# Changes to a nanobody designed against a cupin domain

The target was a cupin type-2 domain-containing protein from an Acidimicrobiaceae bacterium.

Target sequence: MSRTEFDRIRTEGGYDEPYVVDFAVRGNPEMHAHPFDAVLLMTSGEFTLKFESNEQQMRAGDLCMVEAGTLHAEVCNAGEAIAIAAARPVSS

Starting nanobody, numbered sequentially along the chain: QVQLVESGGGSVQAGGSLRLSCAASGTTFSIAYMGWFRQAPGKEREGVAALFRKYEAPYYADSVKGRFTVSLDNAKNTVYLQMNSLKPEDTALYYCAAVVDPFANAMRASDYDYWGQGTQVTVSA

Co-folded model of the target and the binder:
Amino acid sequence: MSRTEFDRIRTEGGYDEPYVVDFAVRGNPEMHAHPFDAVLLMTSGEFTLKFESNEQQMRAGDLCMVEAGTLHAEVCNAGEAIAIAAARPVSS
Amino acid sequence: QVQLVESGGGSVQAGGSLRLSCAASGTTFSIAYMGWFRQAPGKEREGVAALFRKYEAPYYADSVKGRFTVSLDNAKNTVYLQMNSLKPEDTALYYCAAVVDPFANAMRASDYDYWGQGTQVTVSA
Repeated sequence: MSRTEFDRIRTEGGYDEPYVVDFAVRGNPEMHAHPFDAVLLMTSGEFTLKFESNEQQMRAGDLCMVEAGTLHAEVCNAGEAIAIAAARPVSS
Repeated sequence: QVQLVESGGGSVQAGGSLRLSCAASGTTFSIAYMGWFRQAPGKEREGVAALFRKYEAPYYADSVKGRFTVSLDNAKNTVYLQMNSLKPEDTALYYCAAVVDPFANAMRASDYDYWGQGTQVTVSA
């Protein structure tokens, strides 16, 4: 998926301006949840996104959406796992 | 730019209580997390408690759960740490910290961008 397509999805979905995140640095390998919706696009490297009952390998070009309150963990064994990521406030 | 000023540290006997305050100023609406960290002599700085500001969602270290409470006064841009049932091992320099990135780990010191100067808490046996 291209950056242009990601930015279209982000703006149409009401997501805020994105952050560059390296999950090799910022990854949390323990289960946690955020109080906001997230969308990310991998730009280089790889990591494993773990959920309670499954997991998903994330590589450059992969997009993922994580709803607020969803338990997940970020496991990175690579030297880098760079994404552009955006948050969206939970609306009623 | 965010500035943080801690207060409320002091000396207390084991079993006592203290309440720390951290007043934030500057571009405070951009803050995603506010957190309390501590560093004892010879130890690494560790996360104690944190809040996701927008929803006041708290995080606690296991060692303080049930004893410490983090809270926020949004009108004053001030975060509090109520510390009850204090133990000698709680003795440390306590820091307030803030980060604007919602993808930061709320309990990891290296993810925080803004830091106060610290307030000393000493708990005697």

All structures and effects described here were predicted by computation at the binding interface, and none was measured.

## 1. Positions 59, 101 and 108

The first mutant carried tryptophan in place of the binder's Tyr59, phenylalanine in place of Asp101 and asparagine in place of Arg108. Predicted affinity improved, making it the running best.

In CDR2, Tyr59 had grazed the target's Ala33 and Pro35, whereas the broader tryptophan lay against the Ala33–Pro35 loop and Gly69. In CDR3, Phe101 traded a salt bridge with the target's Arg26 and contact with Tyr19 for packing against Val21 and Arg26. Asn108 gave up hydrogen bonds to the target's Val25–Gly27 backbone and only brushed Asn28. Elsewhere, the binder's Tyr55 left Pro35 and hydrogen-bonded to the target's Asp16. Added packing may have outweighed the lost polar contacts, but no single change could be credited.

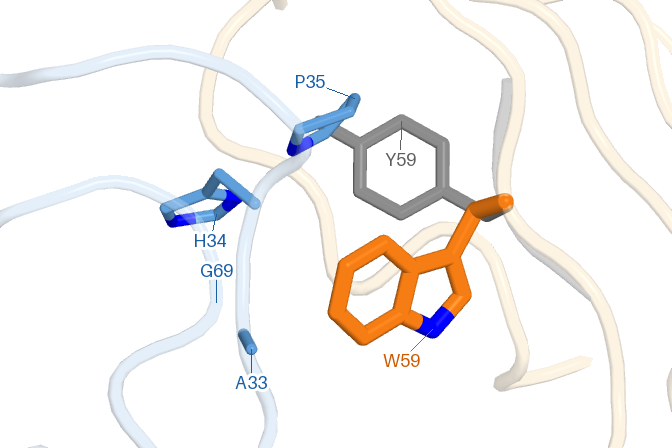
Tryptophan (new, orange) in place of Tyr59 (old, gray, laid onto the new pose), beside target residues Ala33, His34, Pro35 and Gly69 (blue). These views use one predicted model apiece and draw its polar contacts as dashes; some don't hold up in repeat predictions, and the text doesn't count them.

## 2. Positions 55 and 57

With arginine in place of Tyr55 and leucine in place of Ala57, the modelled binder fell far short of the running best. No reliable pose emerged. Tyr55 had rested against the target's Phe36 and Ala87–Pro89, hydrogen-bonding to Asp16 and the Ala87 backbone, while Ala57 had touched Pro35. A flexible cation may have replaced the ring poorly, or leucine may have crowded the proline.

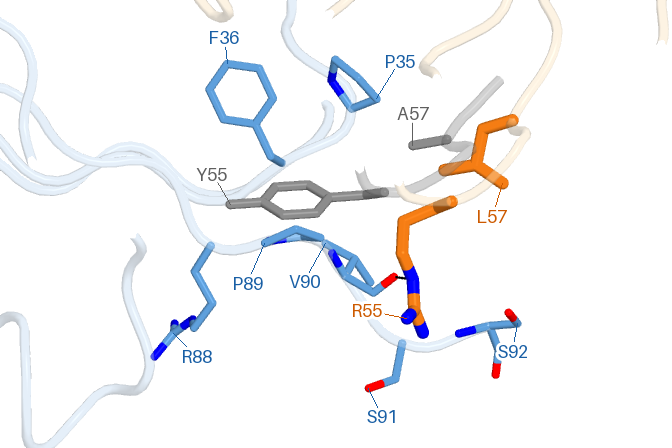
Arginine in place of Tyr55 and leucine in place of Ala57, with target Pro35, Phe36 and Arg88–Ser92.

## 3. Positions 33, 108 and 111

Leucine in place of Tyr33, threonine in place of Asn108 and serine in place of Asp111 made predicted binding much worse. The complex could not be modelled confidently. Tyr33, in CDR1, had packed against the target's Pro35, while the other two had only skirted Asn28 or Arg26. Aromatic rings stack well on proline, so losing the tyrosine was a plausible, unproven cause.

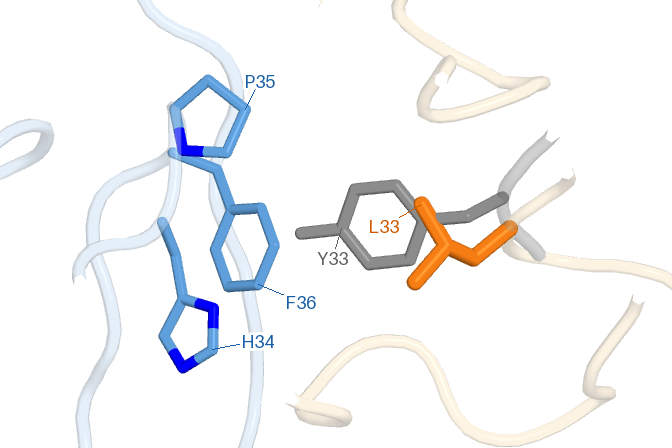
Leucine in place of Tyr33, with target His34, Pro35 and Phe36.

## 4. Positions 33 and 55

The model suggested that phenylalanine in place of Tyr33, with histidine in place of Tyr55, greatly hindered recognition of the target. Although both positions stayed aromatic, the pose became uncertain. Phenylalanine could in principle still cover the target's Pro35, whereas the shorter histidine may have failed to span Asp16 and Ala87. Their effects were not separated.

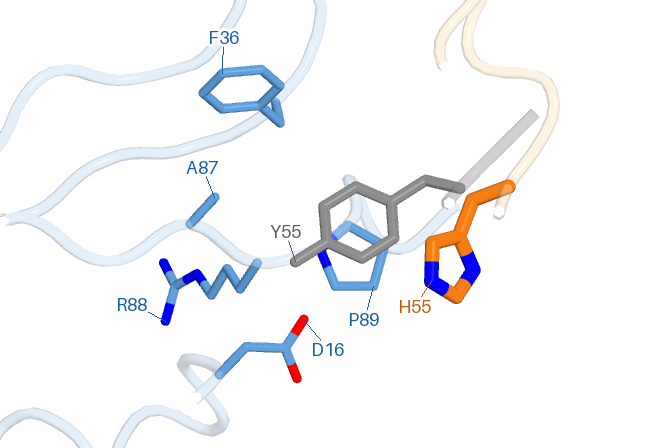
Histidine in place of Tyr55, laid onto the earlier pose, with target Asp16, Phe36 and Ala87–Pro89.

## 5. Positions 52 and 101

The mutant with isoleucine in place of Phe52 and aspartate in place of Phe101 was expected to lose much of its affinity. It had no dependable pose. Phe52, in CDR2, had packed against the target's Phe36, and Phe101 against Val21 and Arg26. Restoring the original aspartate offered Arg26 a charged partner, but removing both rings probably sacrificed too much nonpolar surface.

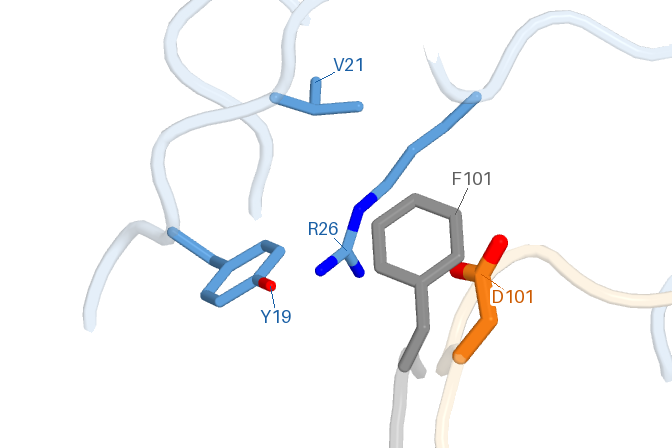
Aspartate in place of Phe101, with target Tyr19, Val21 and Arg26.

## 6. Positions 52 and 57

With methionine in place of Phe52 and glutamate in place of Ala57, the binder ranked far below the running best in predicted binding. Its placement was unresolved. Methionine lacked the flat face that had met the target's Phe36, and glutamate put a charge where a methyl group had touched Pro35. Either could have been responsible.

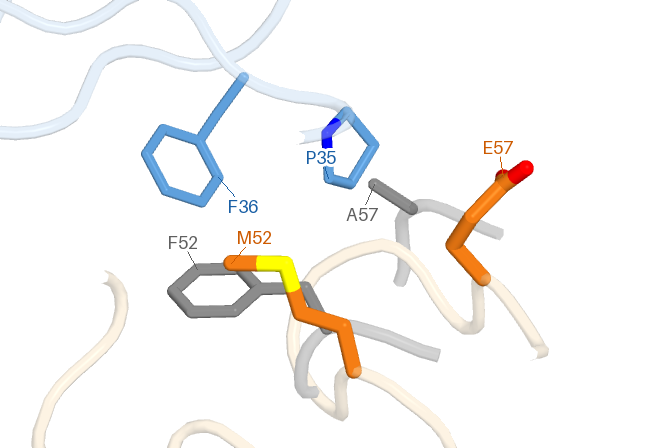
Methionine in place of Phe52 and glutamate in place of Ala57, with target Pro35 and Phe36.

## 7. Positions 99 and 104

This mutant carried threonine in place of Val99 and isoleucine in place of Ala104, both in CDR3. Predicted affinity improved greatly, and it became the running best.

Neither residue at position 99 touched the target consistently. Ala104 had grazed the target's His34, whereas Ile104 hydrogen-bonded to it through its backbone. The binder's Asn105 and Asn108 engaged the target's Asn28, and Tyr33 reached Phe36, although Phe101 lost contact with Val21. Both new side chains were β-branched and may have settled the loop into a better-fitting shape, but their separate contributions remained unknown.

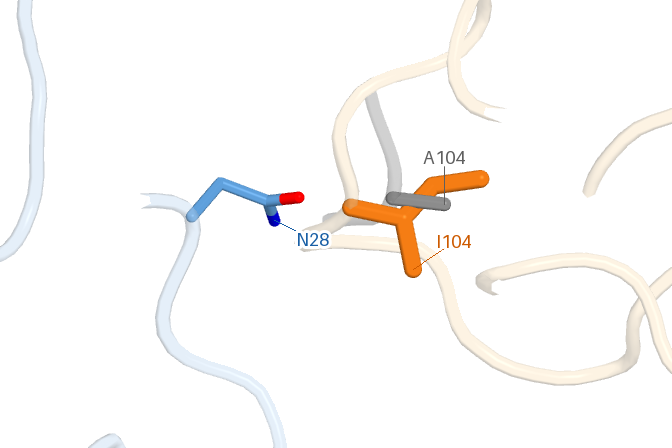
Isoleucine in place of Ala104, with target Asn28.

## 8. Positions 55 and 111

With alanine in place of Tyr55 and methionine in place of Asp111, the binder appeared in the model to underperform the running best by a wide margin. No convincing pose remained. Alanine removed the ring and hydroxyl that had engaged the target's Asp16, Phe36 and Ala87–Pro89, and methionine was ill suited to keep Asp111's hydrogen bond to the target's Asn28.

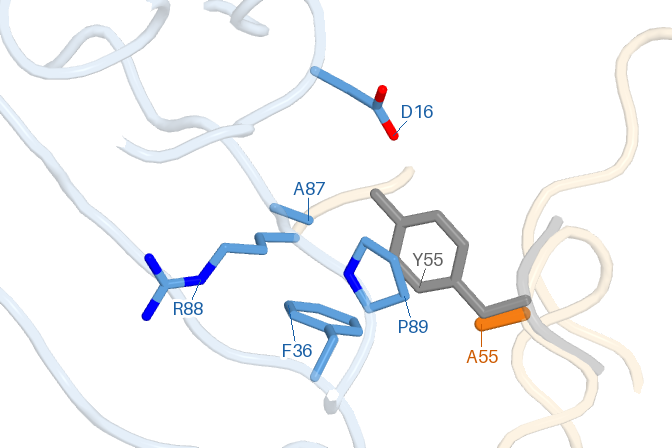
Alanine in place of Tyr55, laid onto the earlier pose, with target Asp16, Phe36 and Ala87–Pro89.

## 9. Position 55

Glycine in place of Tyr55 made computed binding far worse. This change alone left the pose undetermined, suggesting that the tyrosine's packing and hydrogen bonds anchored CDR2 between the target's Asp16 and Ala87–Pro89. Glycine may also have loosened the loop.

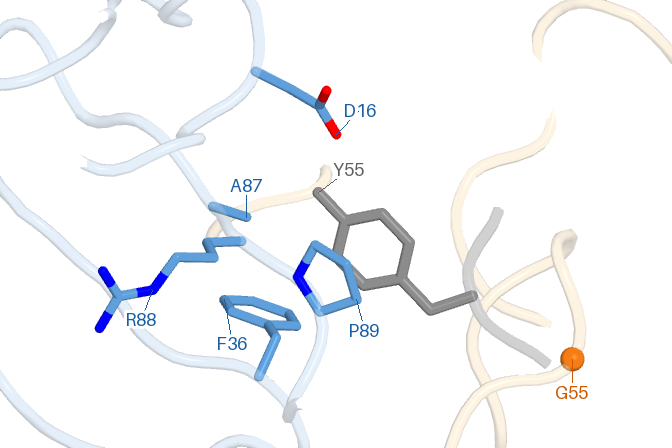
Glycine in place of Tyr55, laid onto the earlier pose, with target Asp16, Phe36 and Ala87–Pro89.

## 10. Position 52

The model suggested that glycine in place of Phe52 severely hindered recognition. No trustworthy complex was obtained. The ring's contact with the target's Phe36, or its support of CDR2, therefore seemed important, consistent with the earlier mutants carrying isoleucine or methionine here.

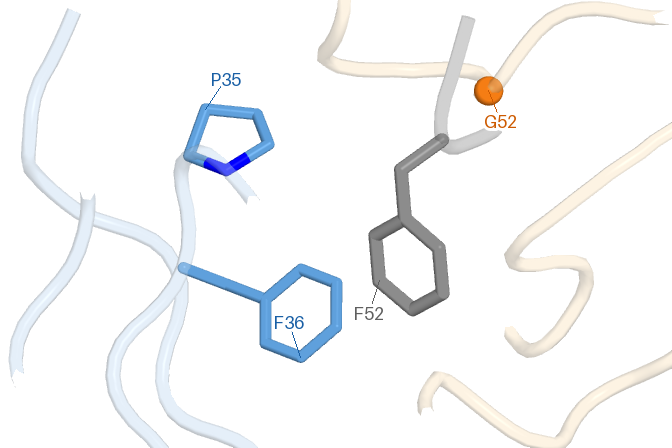
Glycine in place of Phe52, with target Pro35 and Phe36.

## 11. Position 59

The mutant with tyrosine in place of Trp59 was expected to keep roughly the affinity of the running best, which was retained. Tyrosine still met the target's Ala33 but lost Pro35 and Gly69. Tryptophan's extra reach apparently added little in this background, cautioning against crediting it with the first mutant's gain.

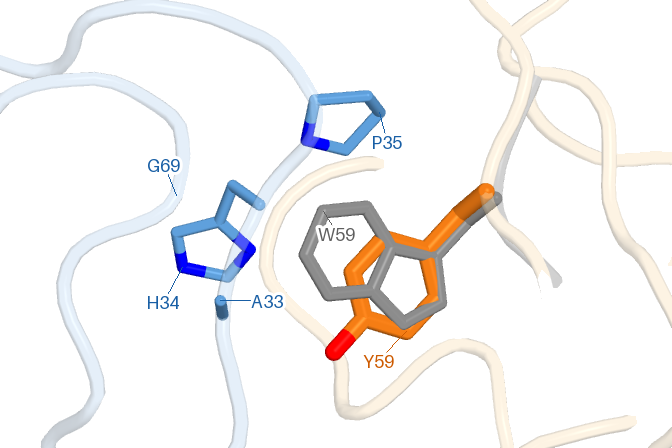
Tyrosine in place of Trp59, with target Ala33, His34, Pro35 and Gly69.

## 12. Position 111

With glutamate in place of Asp111, the binder ranked above the running best in predicted binding and succeeded it. Glutamate kept the hydrogen bond to the target's Asn28 and added a salt bridge to the helical Arg26. Its extra methylene probably let the carboxylate reach both partners, outweighing the lost contact between the binder's Tyr33 and the target's Phe36.

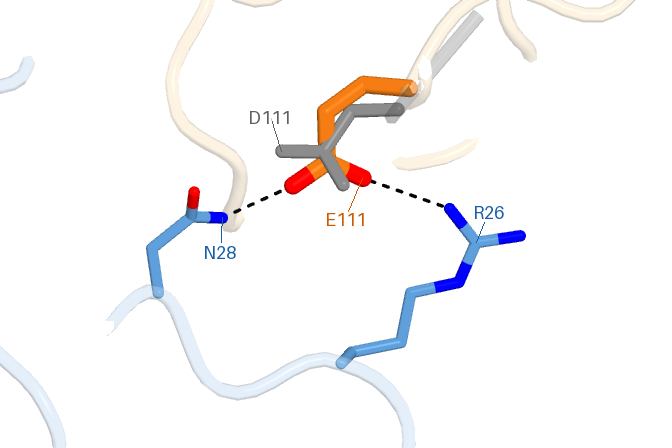
Glutamate in place of Asp111, with target Arg26 and Asn28.

## 13. Positions 101, 103 and 104

This mutant carried tyrosine in place of Phe101, proline in place of Phe103 and valine in place of Ile104. Predicted affinity worsened sharply, with no credible pose. Phe101 had rested on the target's Arg26 and Ile104 had bonded to His34, but their replacements were conservative. Proline was the likelier cause, since it constrained the backbone and removed a ring nestled among the target's Phe36 and strand residues Tyr19, Val21 and Ala85–Ala87.

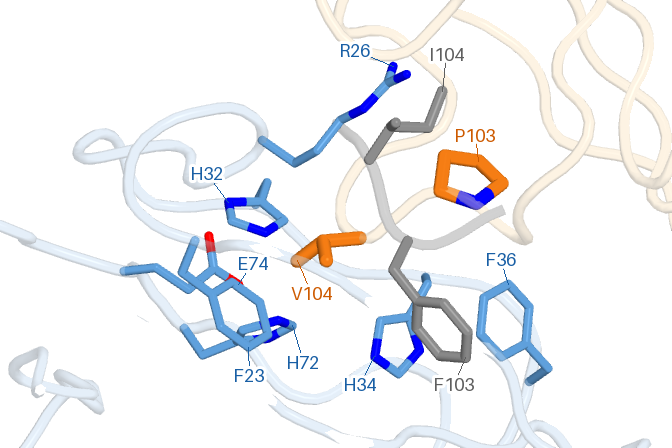
Proline in place of Phe103 and valine in place of Ile104, with target residues including Phe23, Arg26, His34 and Phe36.

## 14. Positions 55 and 102

With glutamine in place of Tyr55 and asparagine in place of Pro102, the modelled binder was far weaker than the running best. Its pose was unreliable. Glutamine could hydrogen-bond but lacked a ring to lay against the target's Phe36 and Ala87–Pro89. Asparagine replaced a rigid, nonpolar contact with the target's Tyr19. Both losses may have contributed.

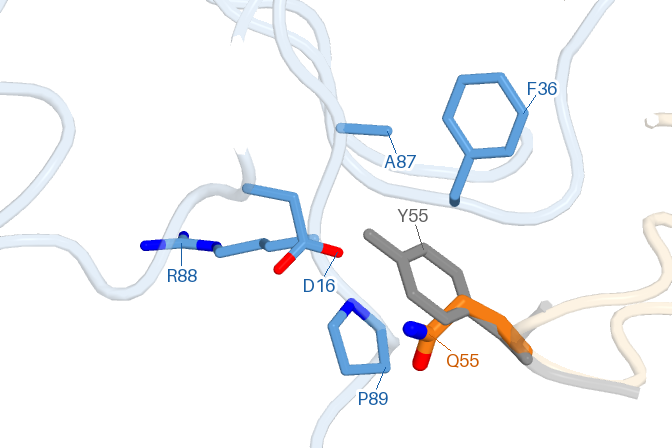
Glutamine in place of Tyr55, laid onto the earlier pose, with target Asp16, Phe36 and Ala87–Pro89.

## 15. Positions 33, 55 and 103

Lysine in place of Tyr33, phenylalanine in place of Tyr55 and tyrosine in place of Phe103 made predicted binding much worse. The binder could not be placed with confidence. Lysine removed the ring from the target's Pro35, phenylalanine lacked the hydroxyl available to Asp16, and tyrosine brought a hydroxyl into the largely nonpolar site around Val21. Any of these could have mattered.

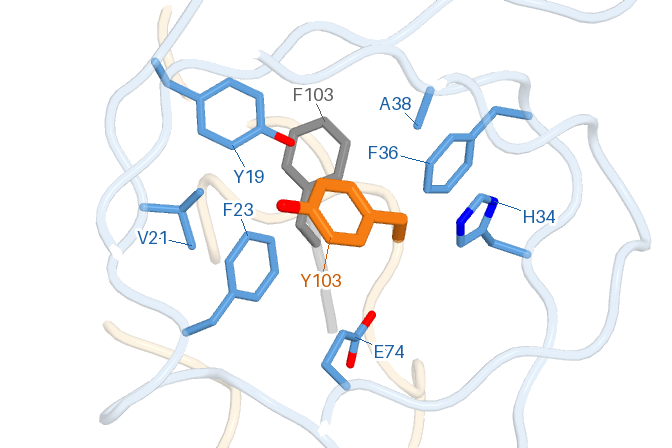
Tyrosine in place of Phe103, with target residues including Tyr19, Val21, Phe36 and Ala38.

## 16. Position 102

The model suggested that glutamate in place of Pro102 hindered recognition, and the change was not kept. Proline had packed against the target's Tyr19, whereas glutamate only brushed Tyr19, Phe36 and Ala87. A flexible, charged residue probably suited this surface less well than the compact ring.

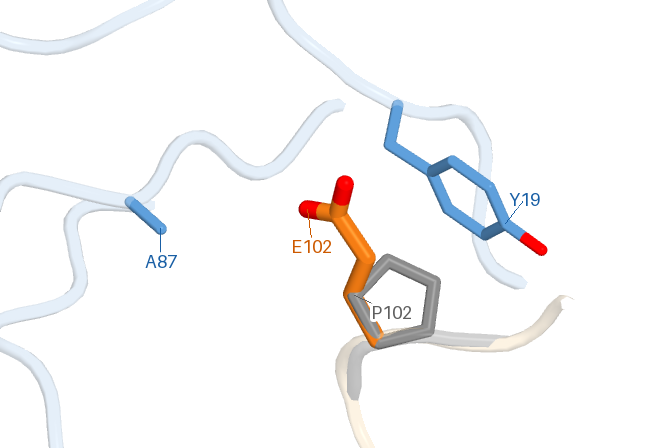
Glutamate in place of Pro102, with target Tyr19 and Ala87.

## What the predictions favored

The twelfth mutant was the best overall, with a confidently modelled interface and far better predicted binding than the starting nanobody. It carried Trp59, Thr99, Phe101, Ile104, Asn108 and Glu111.

Final sequence: QVQLVESGGGSVQAGGSLRLSCAASGTTFSIAYMGWFRQAPGKEREGVAALFRKYEAPWYADSVKGRFTVSLDNAKNTVYLQMNSLKPEDTALYYCAATVFPFINAMNASEYDYWGQGTQVTVSA

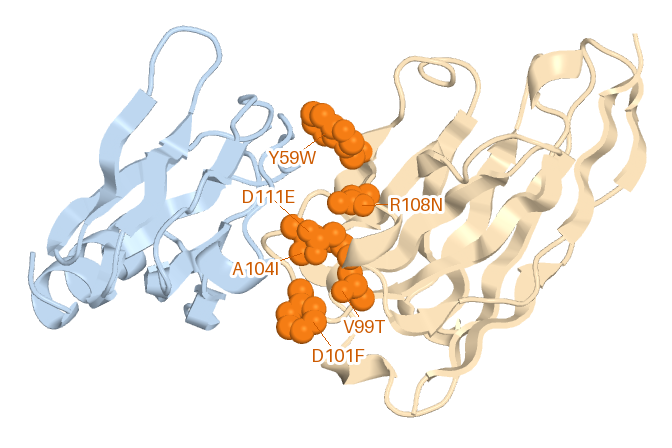
The final complex, with the target pale blue, the binder pale orange and side chains differing from the start as orange spheres.

The predictions favored a largely aromatic binder surface edged with polar contacts. Single changes supported tyrosine at binder position 55, spanning the target's Asp16 and Ala87–Pro89, phenylalanine at 52 against Phe36, proline at 102 against Tyr19, and glutamate at 111, reaching Arg26 and Asn28. Either tryptophan or tyrosine served at 59.

Evidence from combined changes also favored keeping Phe103 in the target's nonpolar site, Phe101 against Arg26, Tyr33 and the small Ala57 against Pro35, and Thr99 together with Ile104. The changes to avoid were removal of the rings at 52 and 55, a negative charge at 102 and, less certainly, bulk at 57 or replacement of Tyr33 or Phe103.